# Substitutions in a minibinder against a Bacteroidota thiamine biosynthesis protein

An isoleucine on a strand near the end of the target chain lies in the middle of this site, with small alanines and polar loop residues nearby. The target is a thiamine biosynthesis protein from Bacteroidota, and the binder is an 82-residue helical minibinder. All structures and changes in binding described here are computed, and none has been measured.

Target sequence: MITVNVNNQNHFFSQPVGLLELLEHLDVENSGIAVAINNQVISKTLWSETVLENGSQVLIIQAAQGG

Starting binder: MSPAEQFEVDMKFLRDMLGQRIPVGRLTRSQLRRLMESTARLVARMRQEGDLEIAETFAASFREYRARFNELVAAGVGEDDQ

Here is the predicted structure of the unmutated complex.
């Protein structure tokens, strides 16, 4: 069982989850956001190959509330 | 404070503040100043790492905060007022 903390909420998965899969699960719009894992900004070009491990601390920050 | 500690503080502040989804027009001068400081540091970090597209997205936010902050200063609004 993998525990991933996203914006102060714990999420549980039976297996490692990809970052894109996590964002889709949380229904997060992919534009205008910054994603950090364990205080490291993850470039958008790396999102598709990023896999979250147990205990990952994920911060999702949406820049502007677009018009 | 070390750069790593500052970055963590900035990221958590931005996550918490932006998560409240407060319209720019309802932010206080004090809130805008803090947002400007943290956003500027994030933009600088992302530019250093070559993440230019997302850096520009947050730079646009910084300019919006700065414009509103300047409006409040010109109007004589106190730091804790809207």

That isoleucine is target I61, which the starting binder covers with M11 and L14 from helix 1 and F58 from helix 3. Helix 1 also reaches target N7, N39, V41 and L59, while helix 3 meets target G32, I33, A34 and A63. From a loop, binder D51 hydrogen-bonds to target S43. Each candidate is made from the best design so far and compared with it.

1. E8L replaces a helix 1 glutamate that rests against target N39. Computed binding is essentially unchanged, and the starting design stays in place. Leucine touches the same asparagine, while binder I54 loses contact with target A34. The contact at position 8 apparently does not depend on a charge.

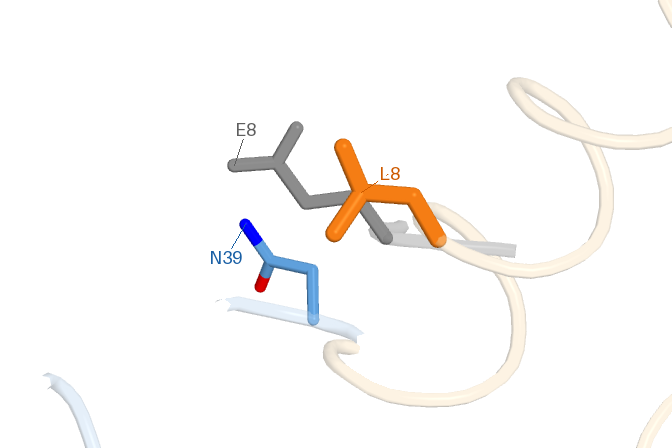
E8L beside target N39, with the old side chain in gray, the new one in orange and target residues in blue. In every panel, a dashed line is a polar contact in that particular model; a bond that most other predictions lack is treated as absent in the text.

2. S61D changes a helix 3 serine that only grazes target A63 and A64. The candidate ranks higher and becomes the best design so far. Aspartate sits against both alanines and hydrogen-bonds to the backbone of target A64 and Q65. Binder E64 also gains a hydrogen bond to target Q65, although binder I54 and T57 lose contact with target A34 and G32, respectively. The likely benefit is that a carboxylate pairs well with a loop's exposed backbone NH groups.

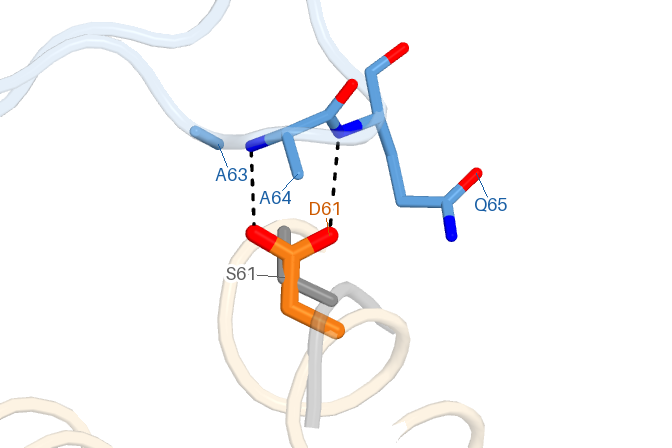
S61D with target A63, A64 and Q65.

3. F58W enlarges the helix 3 ring that lies against target A34, I61, Q62 and A63. Computed binding goes down, so phenylalanine stays. The complex cannot be modelled reliably, leaving no new contacts to interpret. The indole may be too large for this space.

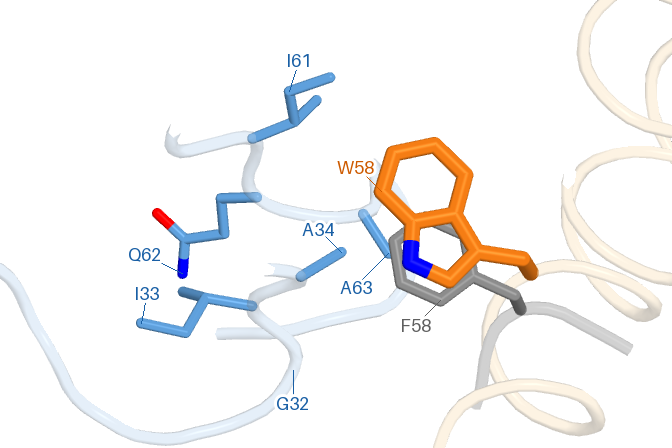
F58W among target A34, I61, Q62 and A63.

4. D51P puts proline in place of the loop aspartate that touches and hydrogen-bonds to target S43. The substitution is predicted to be damaging and is dropped. Proline only brushes target V41, S43 and K44, and binder I54 trades its contact with target G32 for one with A34. The missing hydrogen bond is the probable cost, perhaps along with a constrained loop backbone.

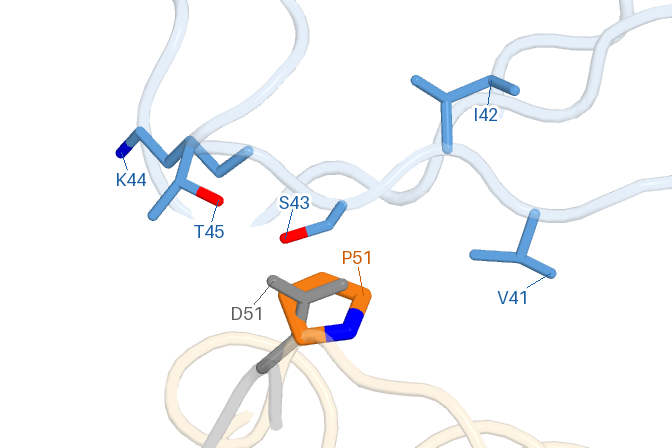
D51P beside target residues V41 through T45.

5. L14K/D51Q alters both a helix 1 leucine on target I61 and the aspartate bonded to target S43. This candidate ranks far lower, and neither substitution is kept. Its placement on the target is too uncertain to read contacts from. Lysine would bring a charge to a nonpolar surface, and glutamine would lengthen and neutralize the loop side chain, but their effects cannot be separated.

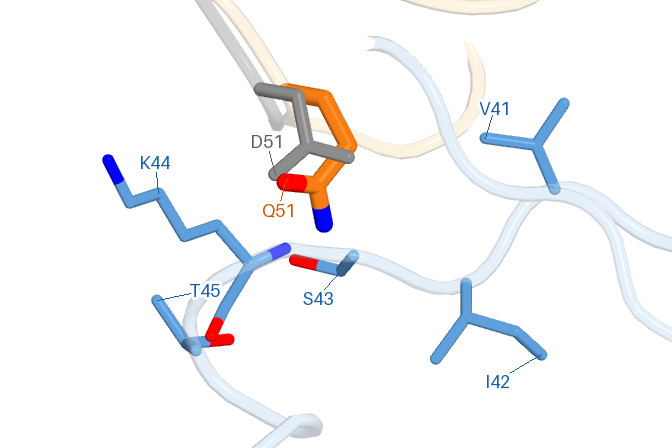
D51Q, laid onto the earlier design's pose, with target residues V41 through T45.

6. L18Y replaces a helix 1 leucine in marginal contact with target I61, Q62 and A64. Computed binding goes down, and leucine is retained. Tyrosine lies along target I61 through A64, and binder T57 and A60 gain contacts with target A63 and Q65. However, binder L14 comes off target I61 and binder F58 off target Q62. The ring may win its contacts by disturbing more useful ones.

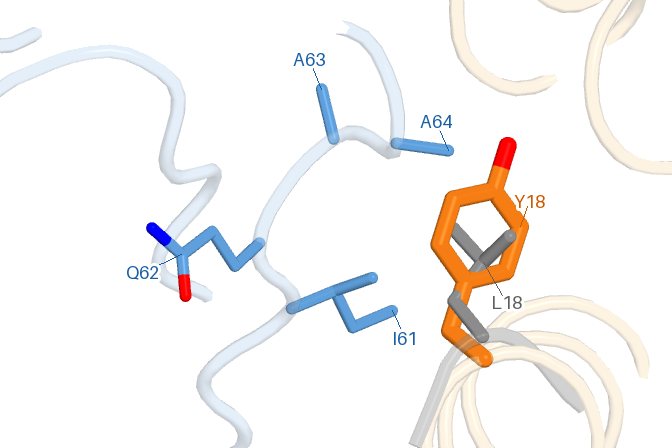
L18Y with target I61, Q62, A63 and A64.

7. R15A/E49L shortens a helix 1 arginine lying against target N7 and L59, and replaces a helix 2 glutamate that has no consistent target partner. Computed binding goes up sharply, and both substitutions are carried forward. Alanine only skims target N7 and L59 through I61, leucine settles on target V41, and binder L42 gains contact with target A34. Covering the valine may help, as may removing a long, charged side chain from beside a nonpolar strand. Neither is tested alone, so the credit belongs to the pair.

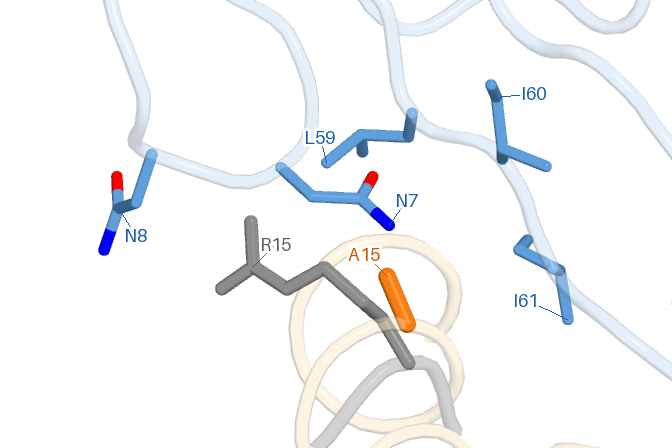
R15A near target N7, L59, I60 and I61.

8. M11F/L42I changes the helix 1 methionine on target I61 and the helix 2 leucine on target A34. The pair ranks lower and is set aside. Phenylalanine spreads over target A34 through A36 and L59 through I61, while isoleucine leaves target A34 and hardly reaches I61. Binder R21 gains a hydrogen bond to target Q62, and binder R45 loses target V41. Crowding by the ring or a poor fit of the β-branched isoleucine could be responsible.

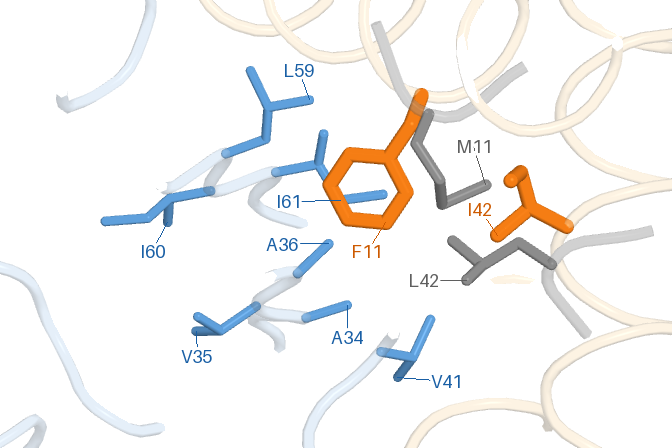
M11F/L42I with target A34 through A36, V41 and L59 through I61.

9. M46L exchanges a helix 2 methionine that contacts target A34. It is predicted to be advantageous and joins the best design so far. Leucine makes only light contact with target A34 and V41, and binder L14 loses target I61, so the contacts do not explain the gain. One possibility is that the less flexible leucine helps the binder hold its shape.

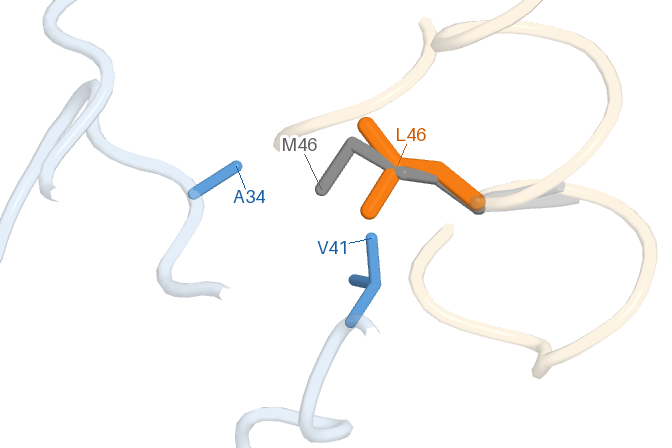
M46L beside target A34 and V41.

10. D51N removes the charge from the loop aspartate, which at this stage hydrogen-bonds to both target S43 and the backbone of target K44. The candidate ranks lower, so aspartate remains. Asparagine keeps the serine bond but loses the backbone one, and binder A15, L42 and R45 lose their contacts with target L59, A34 and V41. Together with the proline result, this suggests that the site prefers a carboxylate, in which both oxygens can accept hydrogen bonds.

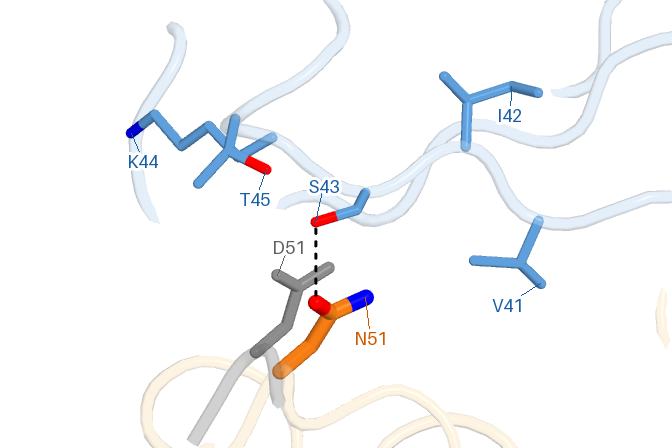
D51N with target S43, K44 and their neighbors.

11. E64W puts a large aromatic residue in place of the helix 3 glutamate that hydrogen-bonds to target Q65. The substitution is predicted to be tolerated, with no clear gain, and is not adopted. Tryptophan leans on target A64 and Q65, and binder L14 regains target I61. The added packing may offset the lost hydrogen bond, or that bond may contribute little.

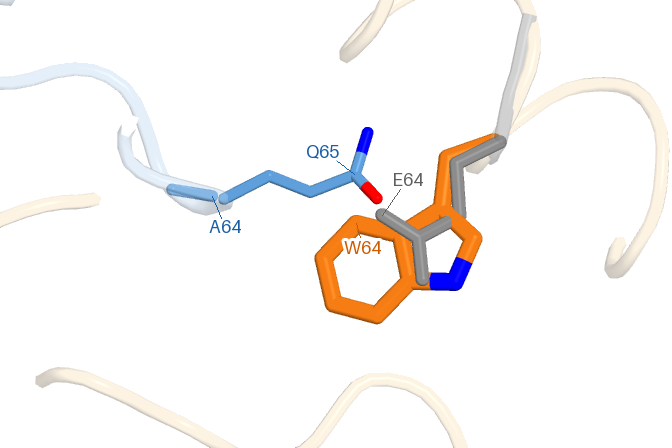
E64W beside target A64 and Q65.

12. F58W/E64N enlarges the ring on target A34 and I61 through A63, and shortens the side chain bonded to target Q65. Computed binding goes down steeply, and the pair is discarded. Tryptophan touches the same residues as phenylalanine, asparagine scarcely reaches target Q65, and binder L14 and A15 gain contact with target I61. These contacts do not account for so large a loss. Since F58W alone ranks lower in an earlier design, it probably contributes, but the share of E64N is unknown.

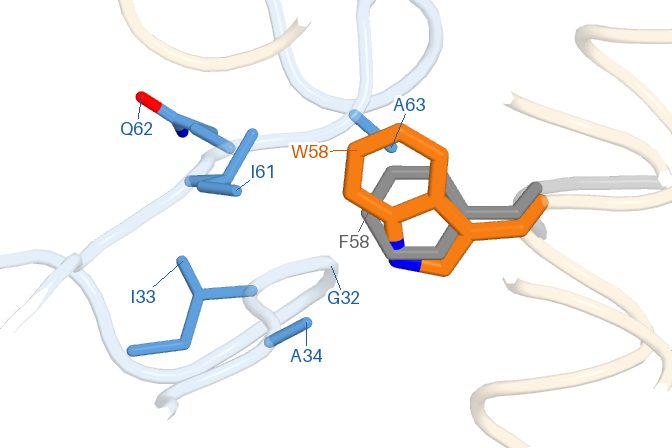
F58W with target G32 through A34 and I61 through A63.

13. D61F replaces the helix 3 aspartate that lies along target A63 through Q65 and bonds to the backbone of target A64 and Q65. It is predicted to be severely damaging, and aspartate is kept. Phenylalanine covers the same residues without the hydrogen bonds, and binder F58 loses target Q62. With serine also ranking below aspartate, the backbone bonds appear to matter more here than covering the loop.

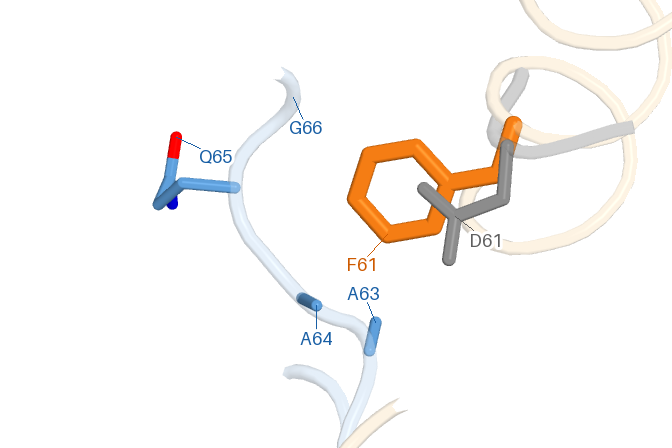
D61F alongside target A63, A64, Q65 and G66.

14. R45I swaps a helix 2 arginine resting on target V41 for isoleucine. The candidate ranks about level with the best design so far, which stands. Isoleucine maintains the valine contact, binder F7 gains target N39 and Q40, and binder A15 loses target L59. Arginine's charge seems unnecessary for this contact.

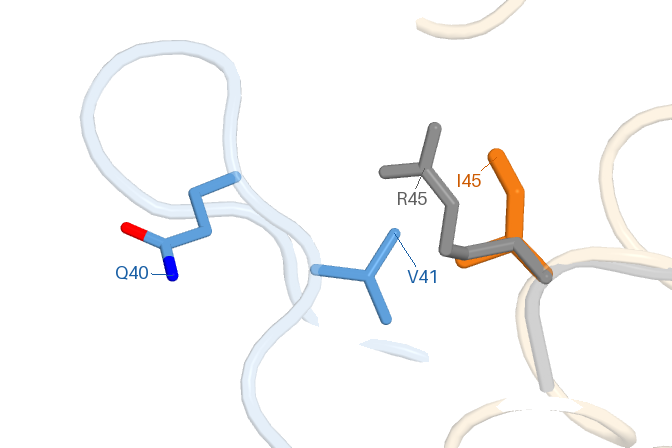
R45I near target Q40 and V41.

15. A60S adds a hydroxyl to a helix 3 alanine that touches target Q65. Computed binding holds steady, and alanine stays. Serine forms a hydrogen bond to the glutamine, but that bond may do little more than replace those both partners would make with water.

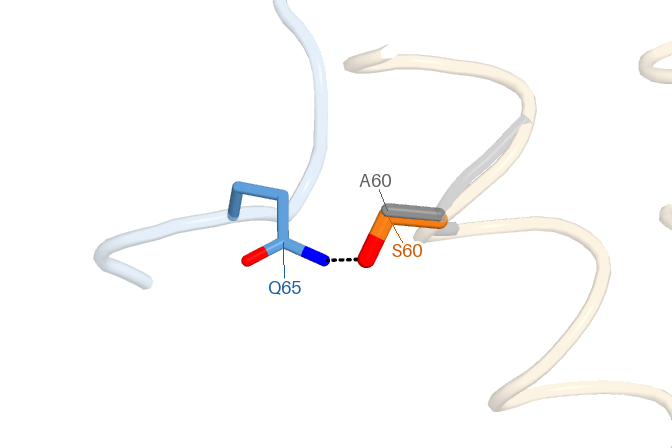
A60S beside target Q65.

16. L42D places an acid where a helix 2 leucine meets target A34. The candidate ranks far lower and is not taken forward. Aspartate finds no lasting target contact. Binder D51 loses its bond to the target K44 backbone and binder A15 loses target L59, though binder T57 gains target A63. A charge in these nonpolar surroundings probably unsettles the packing well beyond its own position.

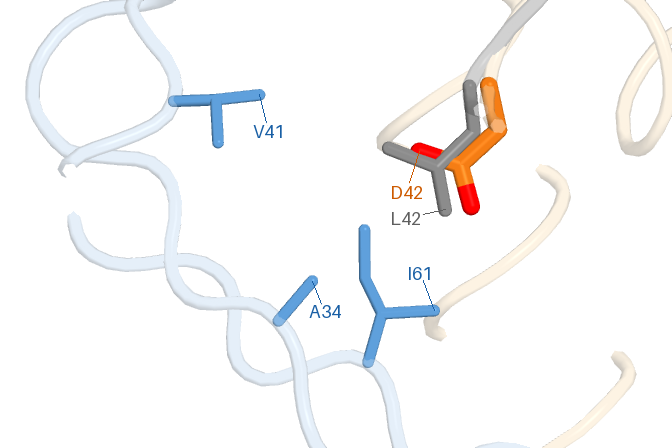
L42D with target A34, V41 and I61.

17. R21Y/R45N changes a loop arginine at the fringe of target Q62 through A64 and the helix 2 arginine on target V41. The pair is predicted to be tolerated, and the best design so far is unchanged. Tyrosine hydrogen-bonds to target Q62, and asparagine still touches target V41. Both positions appear permissive, although opposing effects could be cancelling.

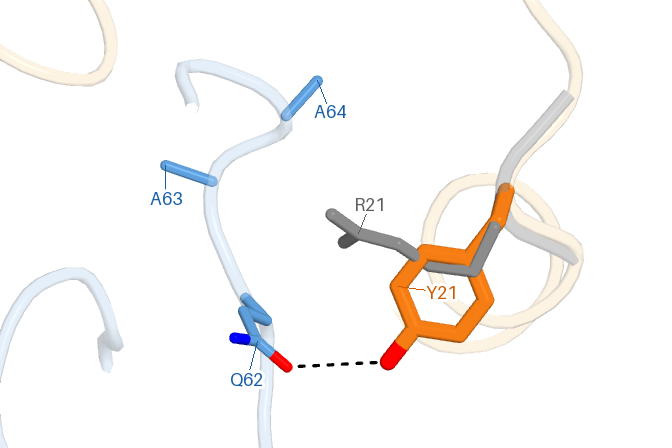
R21Y near target Q62, A63 and A64.

18. M11L replaces the helix 1 methionine on target I61 with leucine. Computed binding goes up, and the substitution is kept. Leucine retains that contact and adds target N39 and V41. Binder L14 returns to target I61 and binder R21 bonds to the target A64 backbone, while binder L42 loses target A34. A compact, branched side chain seems to bridge target V41 and I61 well, whereas the modelled phenylalanine at this position spreads along the strands.

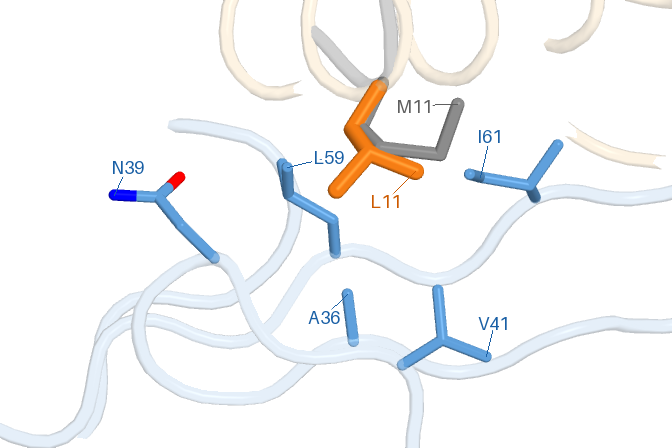
M11L among target A36, N39, V41, L59 and I61.

The best design overall is candidate 18, which carries M11L/R15A/M46L/E49L/S61D. It ranks far higher than the start, and its interface is predicted with confidence.

Final binder: MSPAEQFEVDLKFLADMLGQRIPVGRLTRSQLRRLMESTARLVARLRQLGDLEIAETFAADFREYRARFNELVAAGVGEDDQ

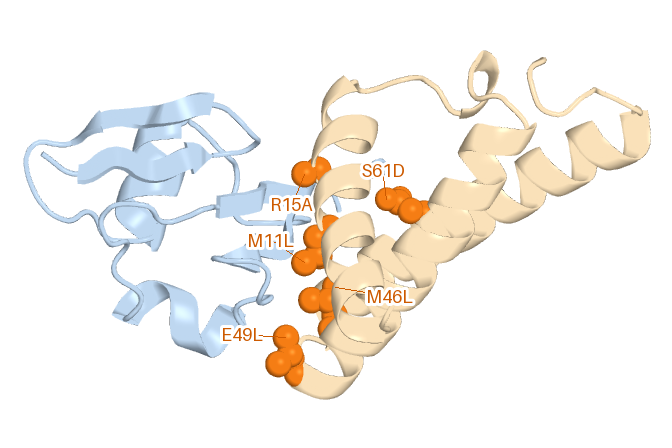
The whole final complex, with the target in pale blue, the binder in pale orange and side chains that differ from the start as orange spheres.

Against this target, the predictions favor a nonpolar center flanked by hydrogen-bonding aspartates. Binder L11, L14 and F58 cover target I61, binder F7, L11 and L49 gather on target V41, and binder L46 and F58 meet target A34. Leucine is preferred to methionine at binder positions 11 and 46, and phenylalanine to tryptophan at 58. Alanine at 15 and leucine at 49 are favored as a pair.

On the flanks, binder D51 bonds to target S43 and the K44 backbone, and binder D61 to the backbone of target A64 and Q65. Aspartate ranks above every alternative tried at either position. Binder positions 8, 45, 60 and 64 each accept a different side chain with little predicted effect, as does 21 within a pair.

The predictions argue against giving up either aspartate, placing an acid at binder position 42, or introducing tyrosine at 18 or tryptophan at 58. Lysine at 14 and phenylalanine at 11 are also suspect, though each is seen only alongside another substitution. Around target I61, the modelled interface favors nonpolar side chains that fit the space over bulkier ones that touch more of the target.